Designing a minibinder against an Actinomadura barstar-domain protein

This site asks a binder to cover greasy aromatic and aliphatic side chains that lie among charged groups and flexible-looking loops. Burying the former sheds water favorably, while burying the latter is costly unless they find new partners. The target is a barstar (barnase inhibitor) domain-containing protein from Actinomadura, possibly just one domain of it, and the binder has 68 residues.

Target sequence: MHTDDDIAALTARVIDECGALVIMKADPSDTDDLVRRLDRDLDAAFGDESTEVTVRMVLGSACTTAARAIEHFVAALQLPYAATRGWTDFGEALNDRSTNAECIVITEATQLLKHEDYDLWQELIDGLGPHDHRSGCLYRGWRTLVLIDTEFRWNEWVFNSAHHAPPTPTNP

Starting binder: PYEKYLKSKNKENRMLGHAFMFTLAMIKGGLLTKEEIREILKILEKYKGNEVAEEMYKTLEEILKEMQ

The two are predicted to dock like this:
């Protein structure tokens, strides 16, 4: 009733929200099984030939810097070699990928780019998610980003994932 | 609601748009209590006059009403 119910709830959110972004608390020790079960359940839910879903996994704690993120996302998303040349080329490769239905799961997600400026973190999130390139509908050329960690603290994570203070207002 | 702000040329609007997106995702995931949402509303008051912050504020107020 525990892990099985949590997986079903995640799958329903991915299917139901037409959303680019799902945030979930989970123990890191269970993430491989969670990703395998998500992949299976999405295949079952979208199992006709016109909706082939690709599930990719990236470990956020391996991606604390831009250079490490490039390495891991290029491998996980099978991006072309040109994407390894630097952040600009990596961003272009993210934007140019033509995956019709894609679910990217980032585990230990609060560690993602934690040693980088918040601007780089925003650029990565924008490049990964359909909110940047398409309507966020799960059934029609959608991309879903699933962020998993044991804890998400809004003030420290949402504004300050790279350990920066909340943004200073430009209109005082 | 936030999608139009994620590509804004105004840096503050982009940052607030992303915060809006992640806040809604956390609420849908059951990760925020009513008290935490009220704290977010107080933070948003620092951005009074900003169109993204005001839209986010209204949305979070409506969500609070529904959470009982």
């Amino acid at each position: 009733m525990h892990t099985d119910d949590d997986i079903a709830a995640l799958t329903a959110r991915v299917i139901d929200e037409c959303g680019a972004l799902v945030i979930m608390k989970a123990d890191p020790s269970d993430t491989d099984d969670l990703v395998r079960r998500l992949d299976r359940d999405l295949d079952a839910a979208f199992g006709d030939e016109s909706t082939e879903v690709t599930v990719r996994m990236v470990l956020g704690s391996a991606c604390t810097t831009a250079a490490r993120a490039i390495e891991h996302f290029v491998a996980a998303l099978q991006l072309p070699y040109a994407a390894t040349r630097g952040w600009t080329d990596f961003g272009e490769a993210l934007n140019d990928r033509s995956t019709n239905a894609e679910c990217i799961v980032i585990t230990e997600a609060t560690q993602l780019l934690k040693h980088e400026d918040y601007d780089l973190w925003q650029e990565l999130i924008d490049g990964l998610g359909p909110h940047d390139h398409r309507s966020g509908c799960l059934y029609r050329g959608w991309r879903t980003l699933v962020l998993i960690d044991t804890e998400f603290r809004w003030n420290e994570w949402v504004f300050n994932s790279a350990h920066h203070a909340p943004p200073t207002p430009t209109n005082p | 609601p936030y999608e139009k702000y994620l590509k804004s040329k105004n840096k503050e609007n982009r940052m607030l748009g992303h915060a809006f997106m992640f806040t809604l995702a956390m609420i849908k995931g059951g990760l925020l209590t009513k008290e935490e949402i009220r704290e977010i509303l107080k933070i948003l008051e620092k951005y009074k006059g900003n169109e993204v912050a005001e839209e986010m504020y209204k949305t979070l107020e409506e969500i609070l009403k529904e959470m009982q």

Nothing here is measured; all structures and binding effects are computational predictions. Each mutant is built on the incumbent, the best design so far, and its changes carry forward only if it does better. All changes are in the binder.

1. Would His18Tyr + Ala25Leu + Tyr47Ser be expected to raise or lower binding? Result: Lower it, most likely. In the binder's first helix, Tyr18 still touches the target's Gln122 but gives up histidine's hydrogen bond to Asp126. Leu25 meets the same target residues as alanine, Leu21 and Ile23, while losing a backbone hydrogen bond to Arg13. Ser47, in the second helix, only grazes the target. The lost bonds may explain the decline.

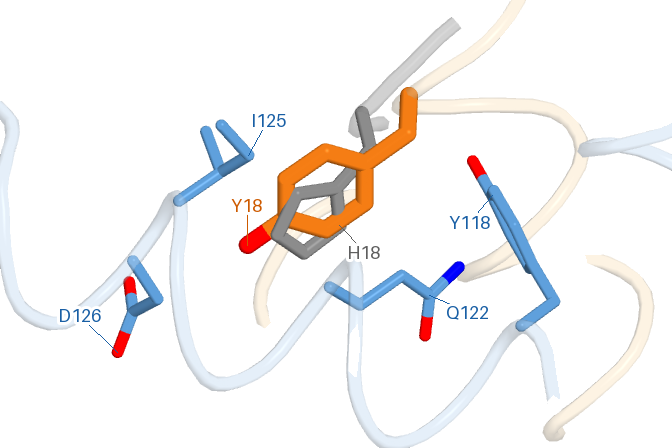
His18Tyr beside the target's Gln122 and Asp126, with the old side chain gray, the new one orange and target residues blue. The close-ups each come from a single predicted structure, whose polar contacts are dashed; the text counts only contacts that most of the models share.

2. Does predicted binding survive Glu12His + Ala25Lys + Tyr47Phe intact? Result: No, it weakens greatly. His12 and Phe47 both gain contact with the target's proline-rich tail, and Lys25 keeps alanine's partners, so the contacts do not explain the loss. One possibility is that lysine's charge sits poorly against the target's nonpolar Leu21 and Ile23.

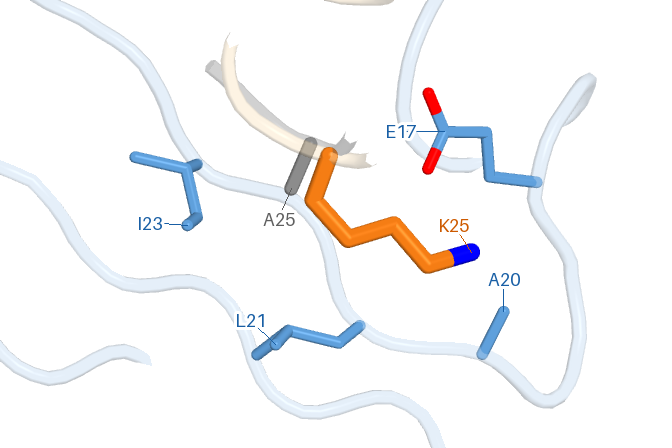
Ala25Lys with the target's Glu17, Leu21 and Ile23.

3. If we introduce Glu3Arg + Met15Phe, should we expect the binder to improve? Result: Yes, improvement is expected. Near the binder's N-terminus, Glu3 has no steady partner, whereas Arg3 lies against the target's His131 and Asp132 and hydrogen-bonds to the His131 backbone. In the first helix, Met15 touches the target's Tyr118; Phe15 adds Phe159, Pro166 and Pro167, although the binder's Leu16 loses touch with Phe159. A flat ring suits such aromatic and proline surfaces, but either change could be responsible. This mutant becomes the incumbent.

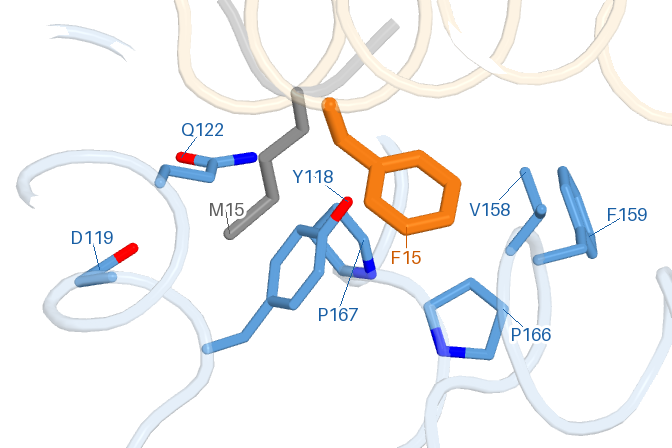
Met15Phe among the target's Tyr118, Phe159, Pro166 and Pro167.

4. True or false: Pro1Ser + His18Phe + Phe22Met changes predicted binding very little. Result: False; it improves. Phe18 trades the hydrogen bond to the target's Asp126 for nonpolar contact with Trp121 and Ile125, and the binder's Lys7 now forms a salt bridge with Asp126. Met22, one turn along, keeps the target's Ile23, Trp121, Trp157 and Val158 but leaves Leu21, Ile125 and Leu147. The flexible methionine may make room for the new ring. Ser1 has no steady contact. All three changes pass into the new incumbent.

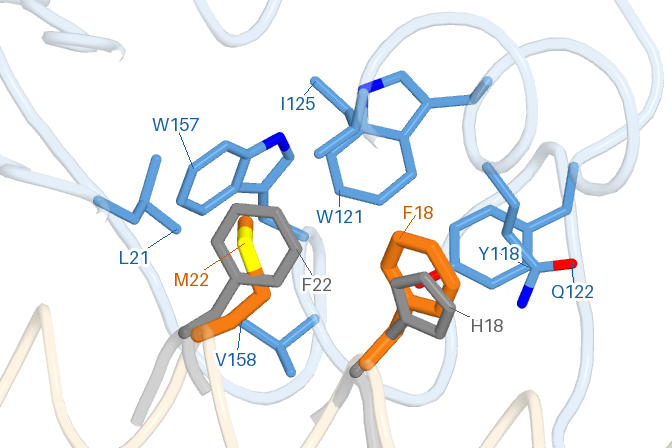
His18Phe and Phe22Met with the target's Trp121, Ile125, Trp157 and Val158.

5. Relative to the incumbent, would Phe18Thr + Gly29Gln be expected to raise or lower binding? Result: Lower it sharply, most likely. Thr18 hydrogen-bonds to the target's Gln122 but no longer reaches Ile125, suggesting that a small polar group is a poor substitute for the ring. At the end of the first helix, Gln29 settles against the target's Ile23 and Met24, while the binder's Met26 loses Ile23, perhaps through crowding.

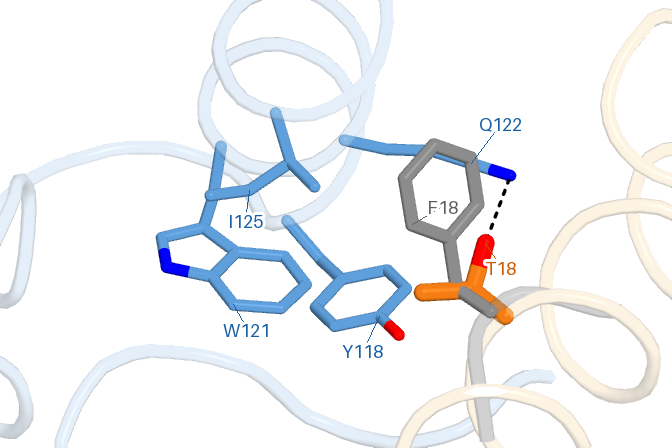
Phe18Thr near the target's Trp121, Gln122 and Ile125.

6. Does modelled binding come through Lys7Arg + Arg14Tyr + Lys46Arg intact? Result: No, it weakens. Arg7 preserves the salt bridge to the target's Asp126 and adds a hydrogen bond to its backbone. Tyr14, however, forfeits arginine's salt bridge to the target's Asp119 and hydrogen bond to Gln122, and Arg46 loses only a glancing contact. Removing a positive charge beside an aspartate is the likeliest cost.

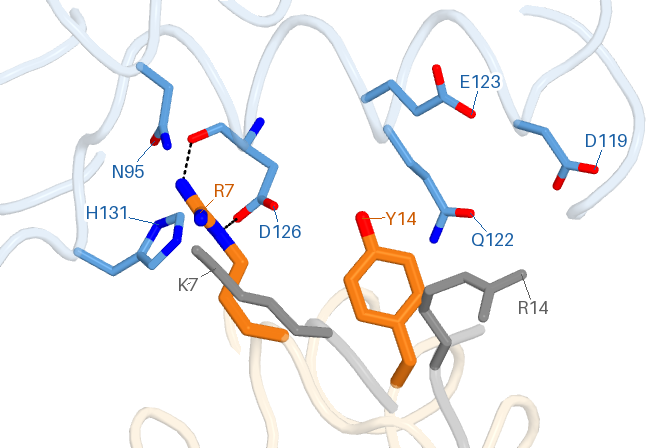
Lys7Arg and Arg14Tyr facing the target's Asp119, Gln122 and Asp126.

7. If we introduce Arg3Glu + Gly29Glu, should we expect an improvement? Result: No, expect a steep decline. Glu3 loses arginine's hydrogen bonds to the backbone of the target's Gly19 and His131, and merely brushes His133. A carboxylate cannot donate to backbone carbonyls as arginine can. Glu29 gains a salt bridge with the target's Arg13, but also brings charge against Ile23, so both changes may contribute.

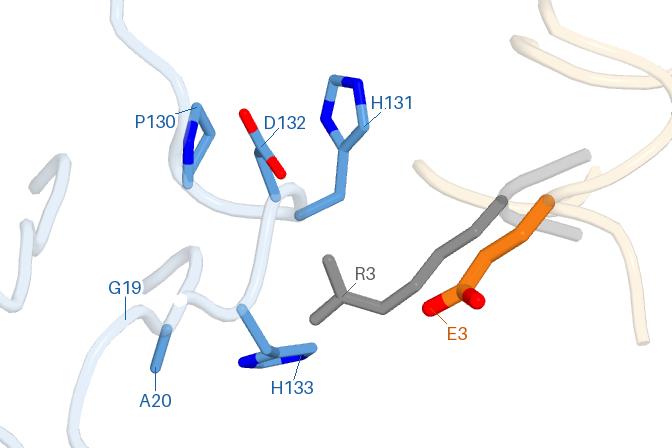
Arg3Glu by the target's Gly19, His131 and His133.

8. True or false: Ala25Leu + Lys28Ala has little effect on predicted binding. Result: False; it deteriorates greatly. Leu25 again finds no partners beyond the target's Leu21 and Ile23, and Ala28 drops lysine's faint contact with Arg13 and Glu17. Farther off, the binder's Arg3 and Lys7 stop resting against the target's His131 and Asp126. Extra bulk at position 25 may shift the helix, though it is not tested alone.

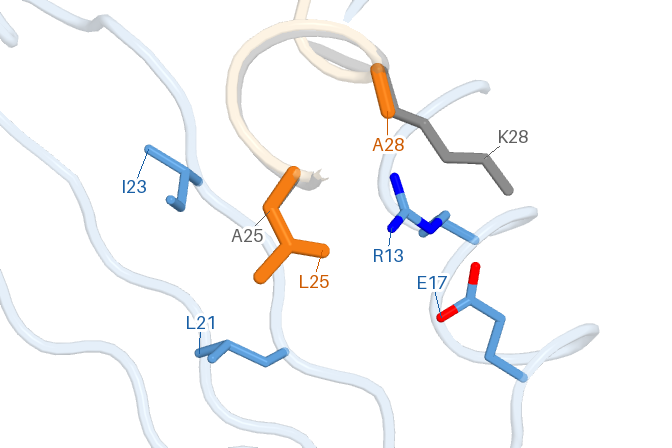
Ala25Leu and Lys28Ala opposite the target's Arg13, Glu17, Leu21 and Ile23.

9. Would Arg14His + Met22Phe + Tyr47Leu be expected to raise or lower binding? Result: Lower it, most likely. Phe22 regains the target's Leu21, Ile125 and Leu147, but His14 loses the salt bridge to Asp119 and the hydrogen bond to Gln122. In the incumbent, Tyr47 lies against the target's Phe159 and Pro169 and hydrogen-bonds to the Pro167 backbone; Leu47 does none of this. With these losses alongside it, Phe22 cannot be judged separately.

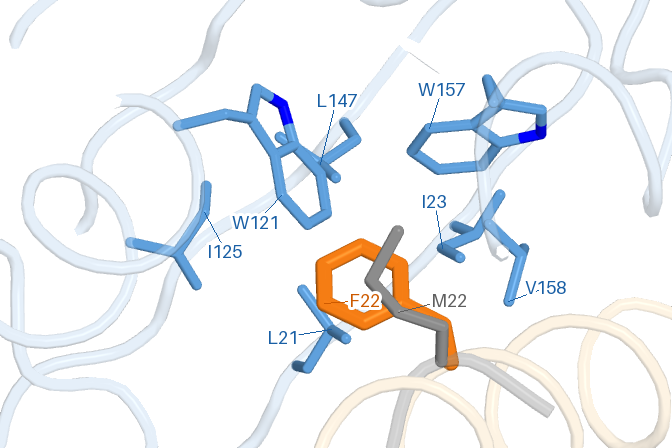
Met22Phe among the target's Leu21, Trp121, Ile125, Leu147 and Trp157.

10. Is binding predicted to survive Lys7Ala + Leu32Trp intact? Result: No, it weakens markedly. Ala7 cannot pair with the target's Asp126. In the loop after the first helix, Leu32 rests on the target's Trp154, whereas the larger Trp32 only skims it. The binder's Ile43 also loses Trp154, and Tyr47 loses Phe159, suggesting that the indole pushes the second helix away.

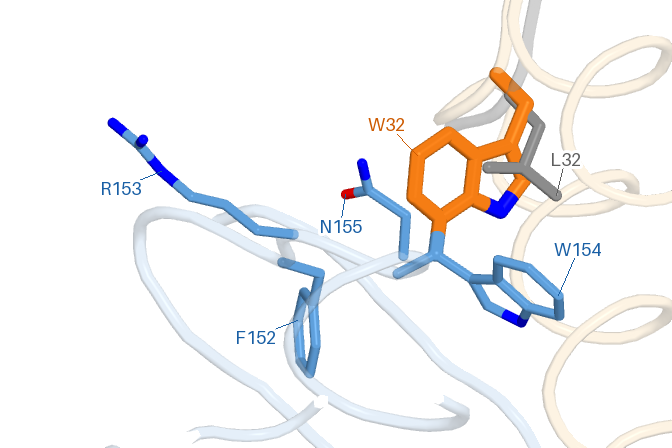
Leu32Trp next to the target's Phe152, Trp154 and Asn155.

11. With Phe15Ala + Ile43Leu + Tyr47His, should we expect a better binder? Result: No, expect a decline. Ala15 keeps only the target's Pro167, abandoning Tyr118, Phe159, His164 and Pro166. Leu43 moves from the target's Trp154 and Phe159 to Pro166, and His47 retains the backbone hydrogen bond but loses Phe159. The binder's Thr23 also parts from Trp154. Uncovering these aromatic surfaces probably accounts for the loss.

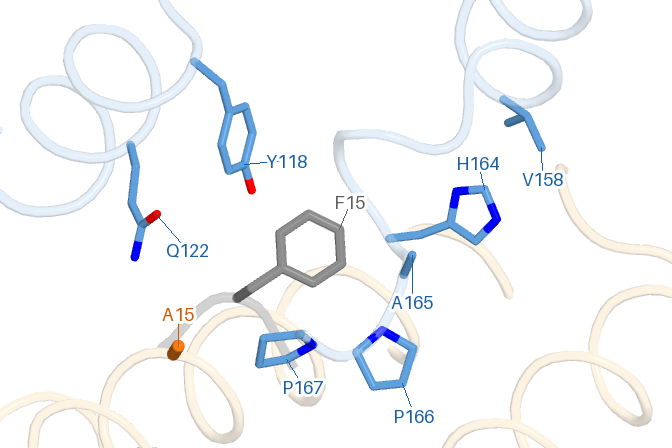
Phe15Ala with the target's Tyr118, His164, Pro166 and Pro167.

12. True or false: Phe18His + Leu31His leaves computed binding much as it is. Result: False; it deteriorates badly. His18 recovers its hydrogen bond to the target's Asp126 but leaves Trp121 and Ile125, and the binder's Lys7 loses its salt bridge. In the loop, His31 hydrogen-bonds to the backbone of the target's Ile23 but gives up Phe152. At both positions, a hydrogen bond seems poor payment for lost nonpolar contact.

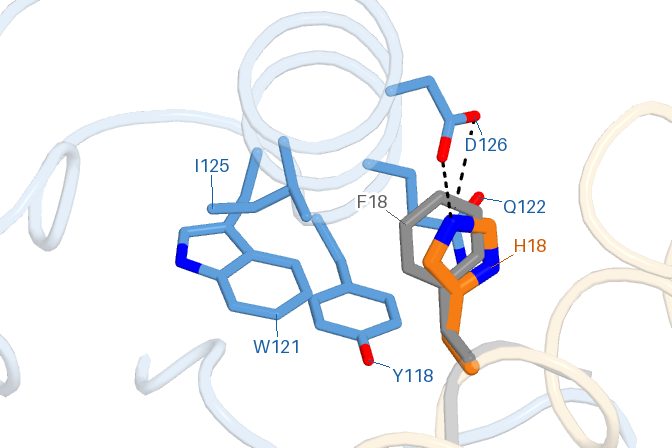
Phe18His near the target's Trp121, Ile125 and Asp126.

13. Would Lys7Ile + Phe15Met + Tyr47Leu be expected to raise or lower binding? Result: Lower it, most likely. Ile7 offers no charge to the target's Asp126. Met15 touches the target's Tyr118 and Ala162 but misses Phe159, His164 and the prolines, while Leu47 hardly reaches Phe159. Greasiness alone appears insufficient at positions 15 and 47, where rings span more of the surface.

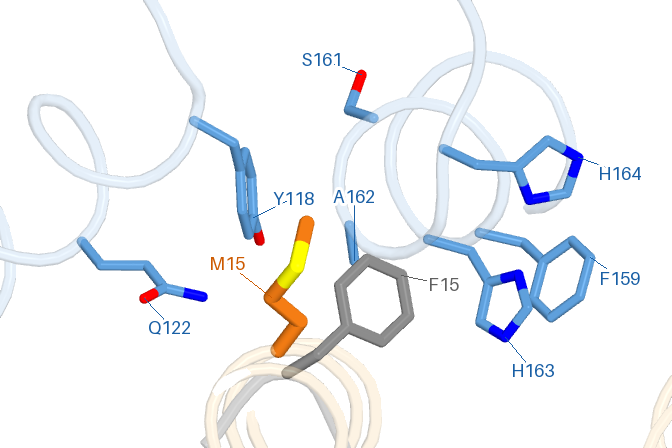
Phe15Met with the target's Tyr118, Phe159, Ala162 and His164.

14. Does predicted binding survive Ile40Val + Lys46Tyr intact? Result: Yes, essentially unchanged. Both positions lie in the second helix. Val40, one carbon shorter than isoleucine, still touches the target's Trp154, and Tyr46 only brushes Pro169, much as lysine does. With no clear gain, the incumbent stays.

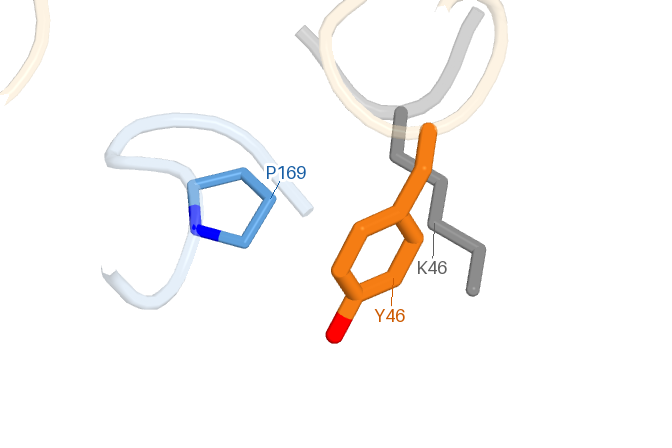
Lys46Tyr beside the target's Pro169.

15. If we introduce Met21Gln + Leu41Met + Val52Ala, should we expect the binder to improve? Result: No, expect a decline. Gln21 still meets the target's Leu21, now with a polar amide that is less suited to it. Positions 41 and 52, in the second and third helices, have no steady target contact before or after, so they might act through the binder's own fold. The binder's Lys7 also loses its salt bridge, but the contacts leave the cause unclear.

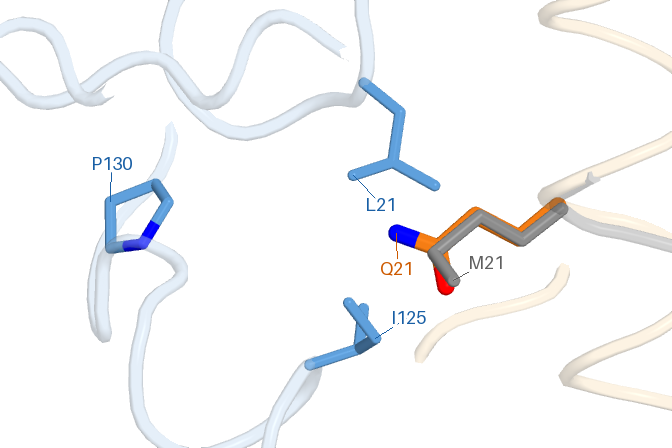
Met21Gln near the target's Leu21, Ile125 and Pro130.

16. True or false: Phe18Met + Tyr47Val changes modelled binding very little. Result: False; it deteriorates. Met18 keeps all of phenylalanine's partners and adds the target's Tyr118. Val47, though, loses hold of the target's Phe159 and tail, and the binder's Lys7 and Met26 slip from Asp126 and Trp157, respectively. Losing the tyrosine is a plausible cause, although methionine is not cleared.

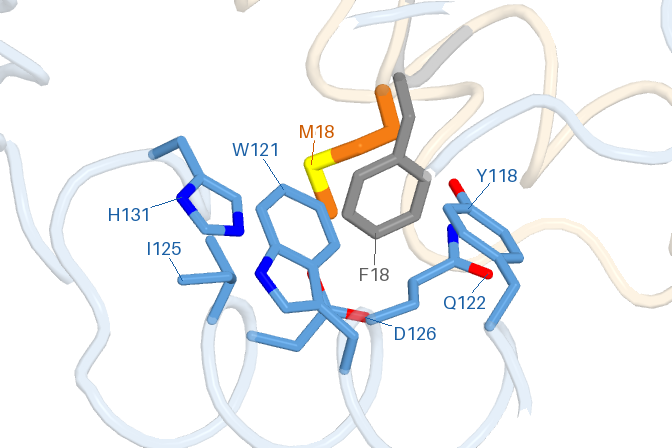
Phe18Met among the target's Tyr118, Trp121, Gln122 and Ile125.

17. Would Arg3Val + Met26Ile be expected to raise or lower binding? Result: Lower it considerably, most likely. Val3 cannot make arginine's hydrogen bonds to the target's backbone. In the first helix, Ile26 keeps the target's Ile23 and Trp154 but loses Phe152 and Trp157, and the binder's Thr23 loses its hydrogen bond to Trp154. A short, branched side chain probably cannot follow methionine between these rings.

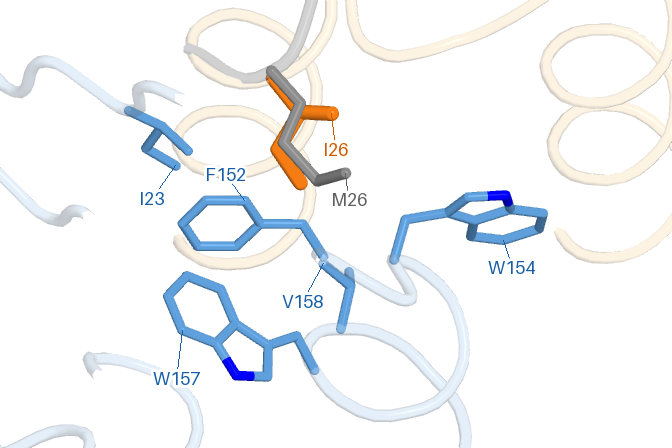
Met26Ile with the target's Ile23, Phe152, Trp154 and Trp157.

The best design overall is mutant 4, which carries Pro1Ser + Glu3Arg + Met15Phe + His18Phe + Phe22Met. It is predicted to bind far better than the start, and its interface is modelled with confidence.

Final binder: SYRKYLKSKNKENRFLGFAFMMTLAMIKGGLLTKEEIREILKILEKYKGNEVAEEMYKTLEEILKEMQ

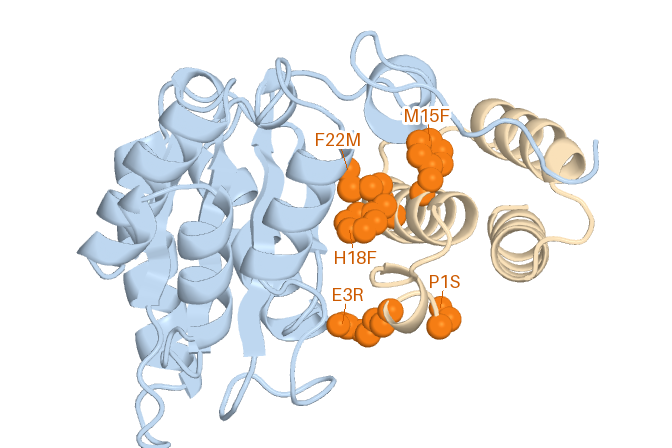
The final complex, with the target pale blue, the binder pale orange and side chains that differ from the start as orange spheres.

What does this target want from a binder? Because the changes come in groups, each preference is an inference. The predictions favor a nonpolar face on the first helix: phenylalanine at 15 for the target's Tyr118, Phe159 and prolines, phenylalanine at 18 for Trp121 and Ile125, and methionines at 22 and 26 for the patch around Ile23 and Trp157. The binder's Thr23, Leu32, Ile43 and isoleucine or valine at 40 surround the target's Trp154, while Leu31 covers Phe152 and Tyr47 links Phe159 to the tail.

At the rim, the predictions favor positive side chains on the binder: Arg3 for the target's Gly19 and His131 backbone, Lys7 for Asp126, and Lys11 and Arg14 for Asp119. They disfavor removing the charges at 3, 7 and 14, enlarging Ala25, Gly29 or Leu32, replacing Tyr47, and putting polar side chains at 18, 21 or 31, even where a new hydrogen bond appears.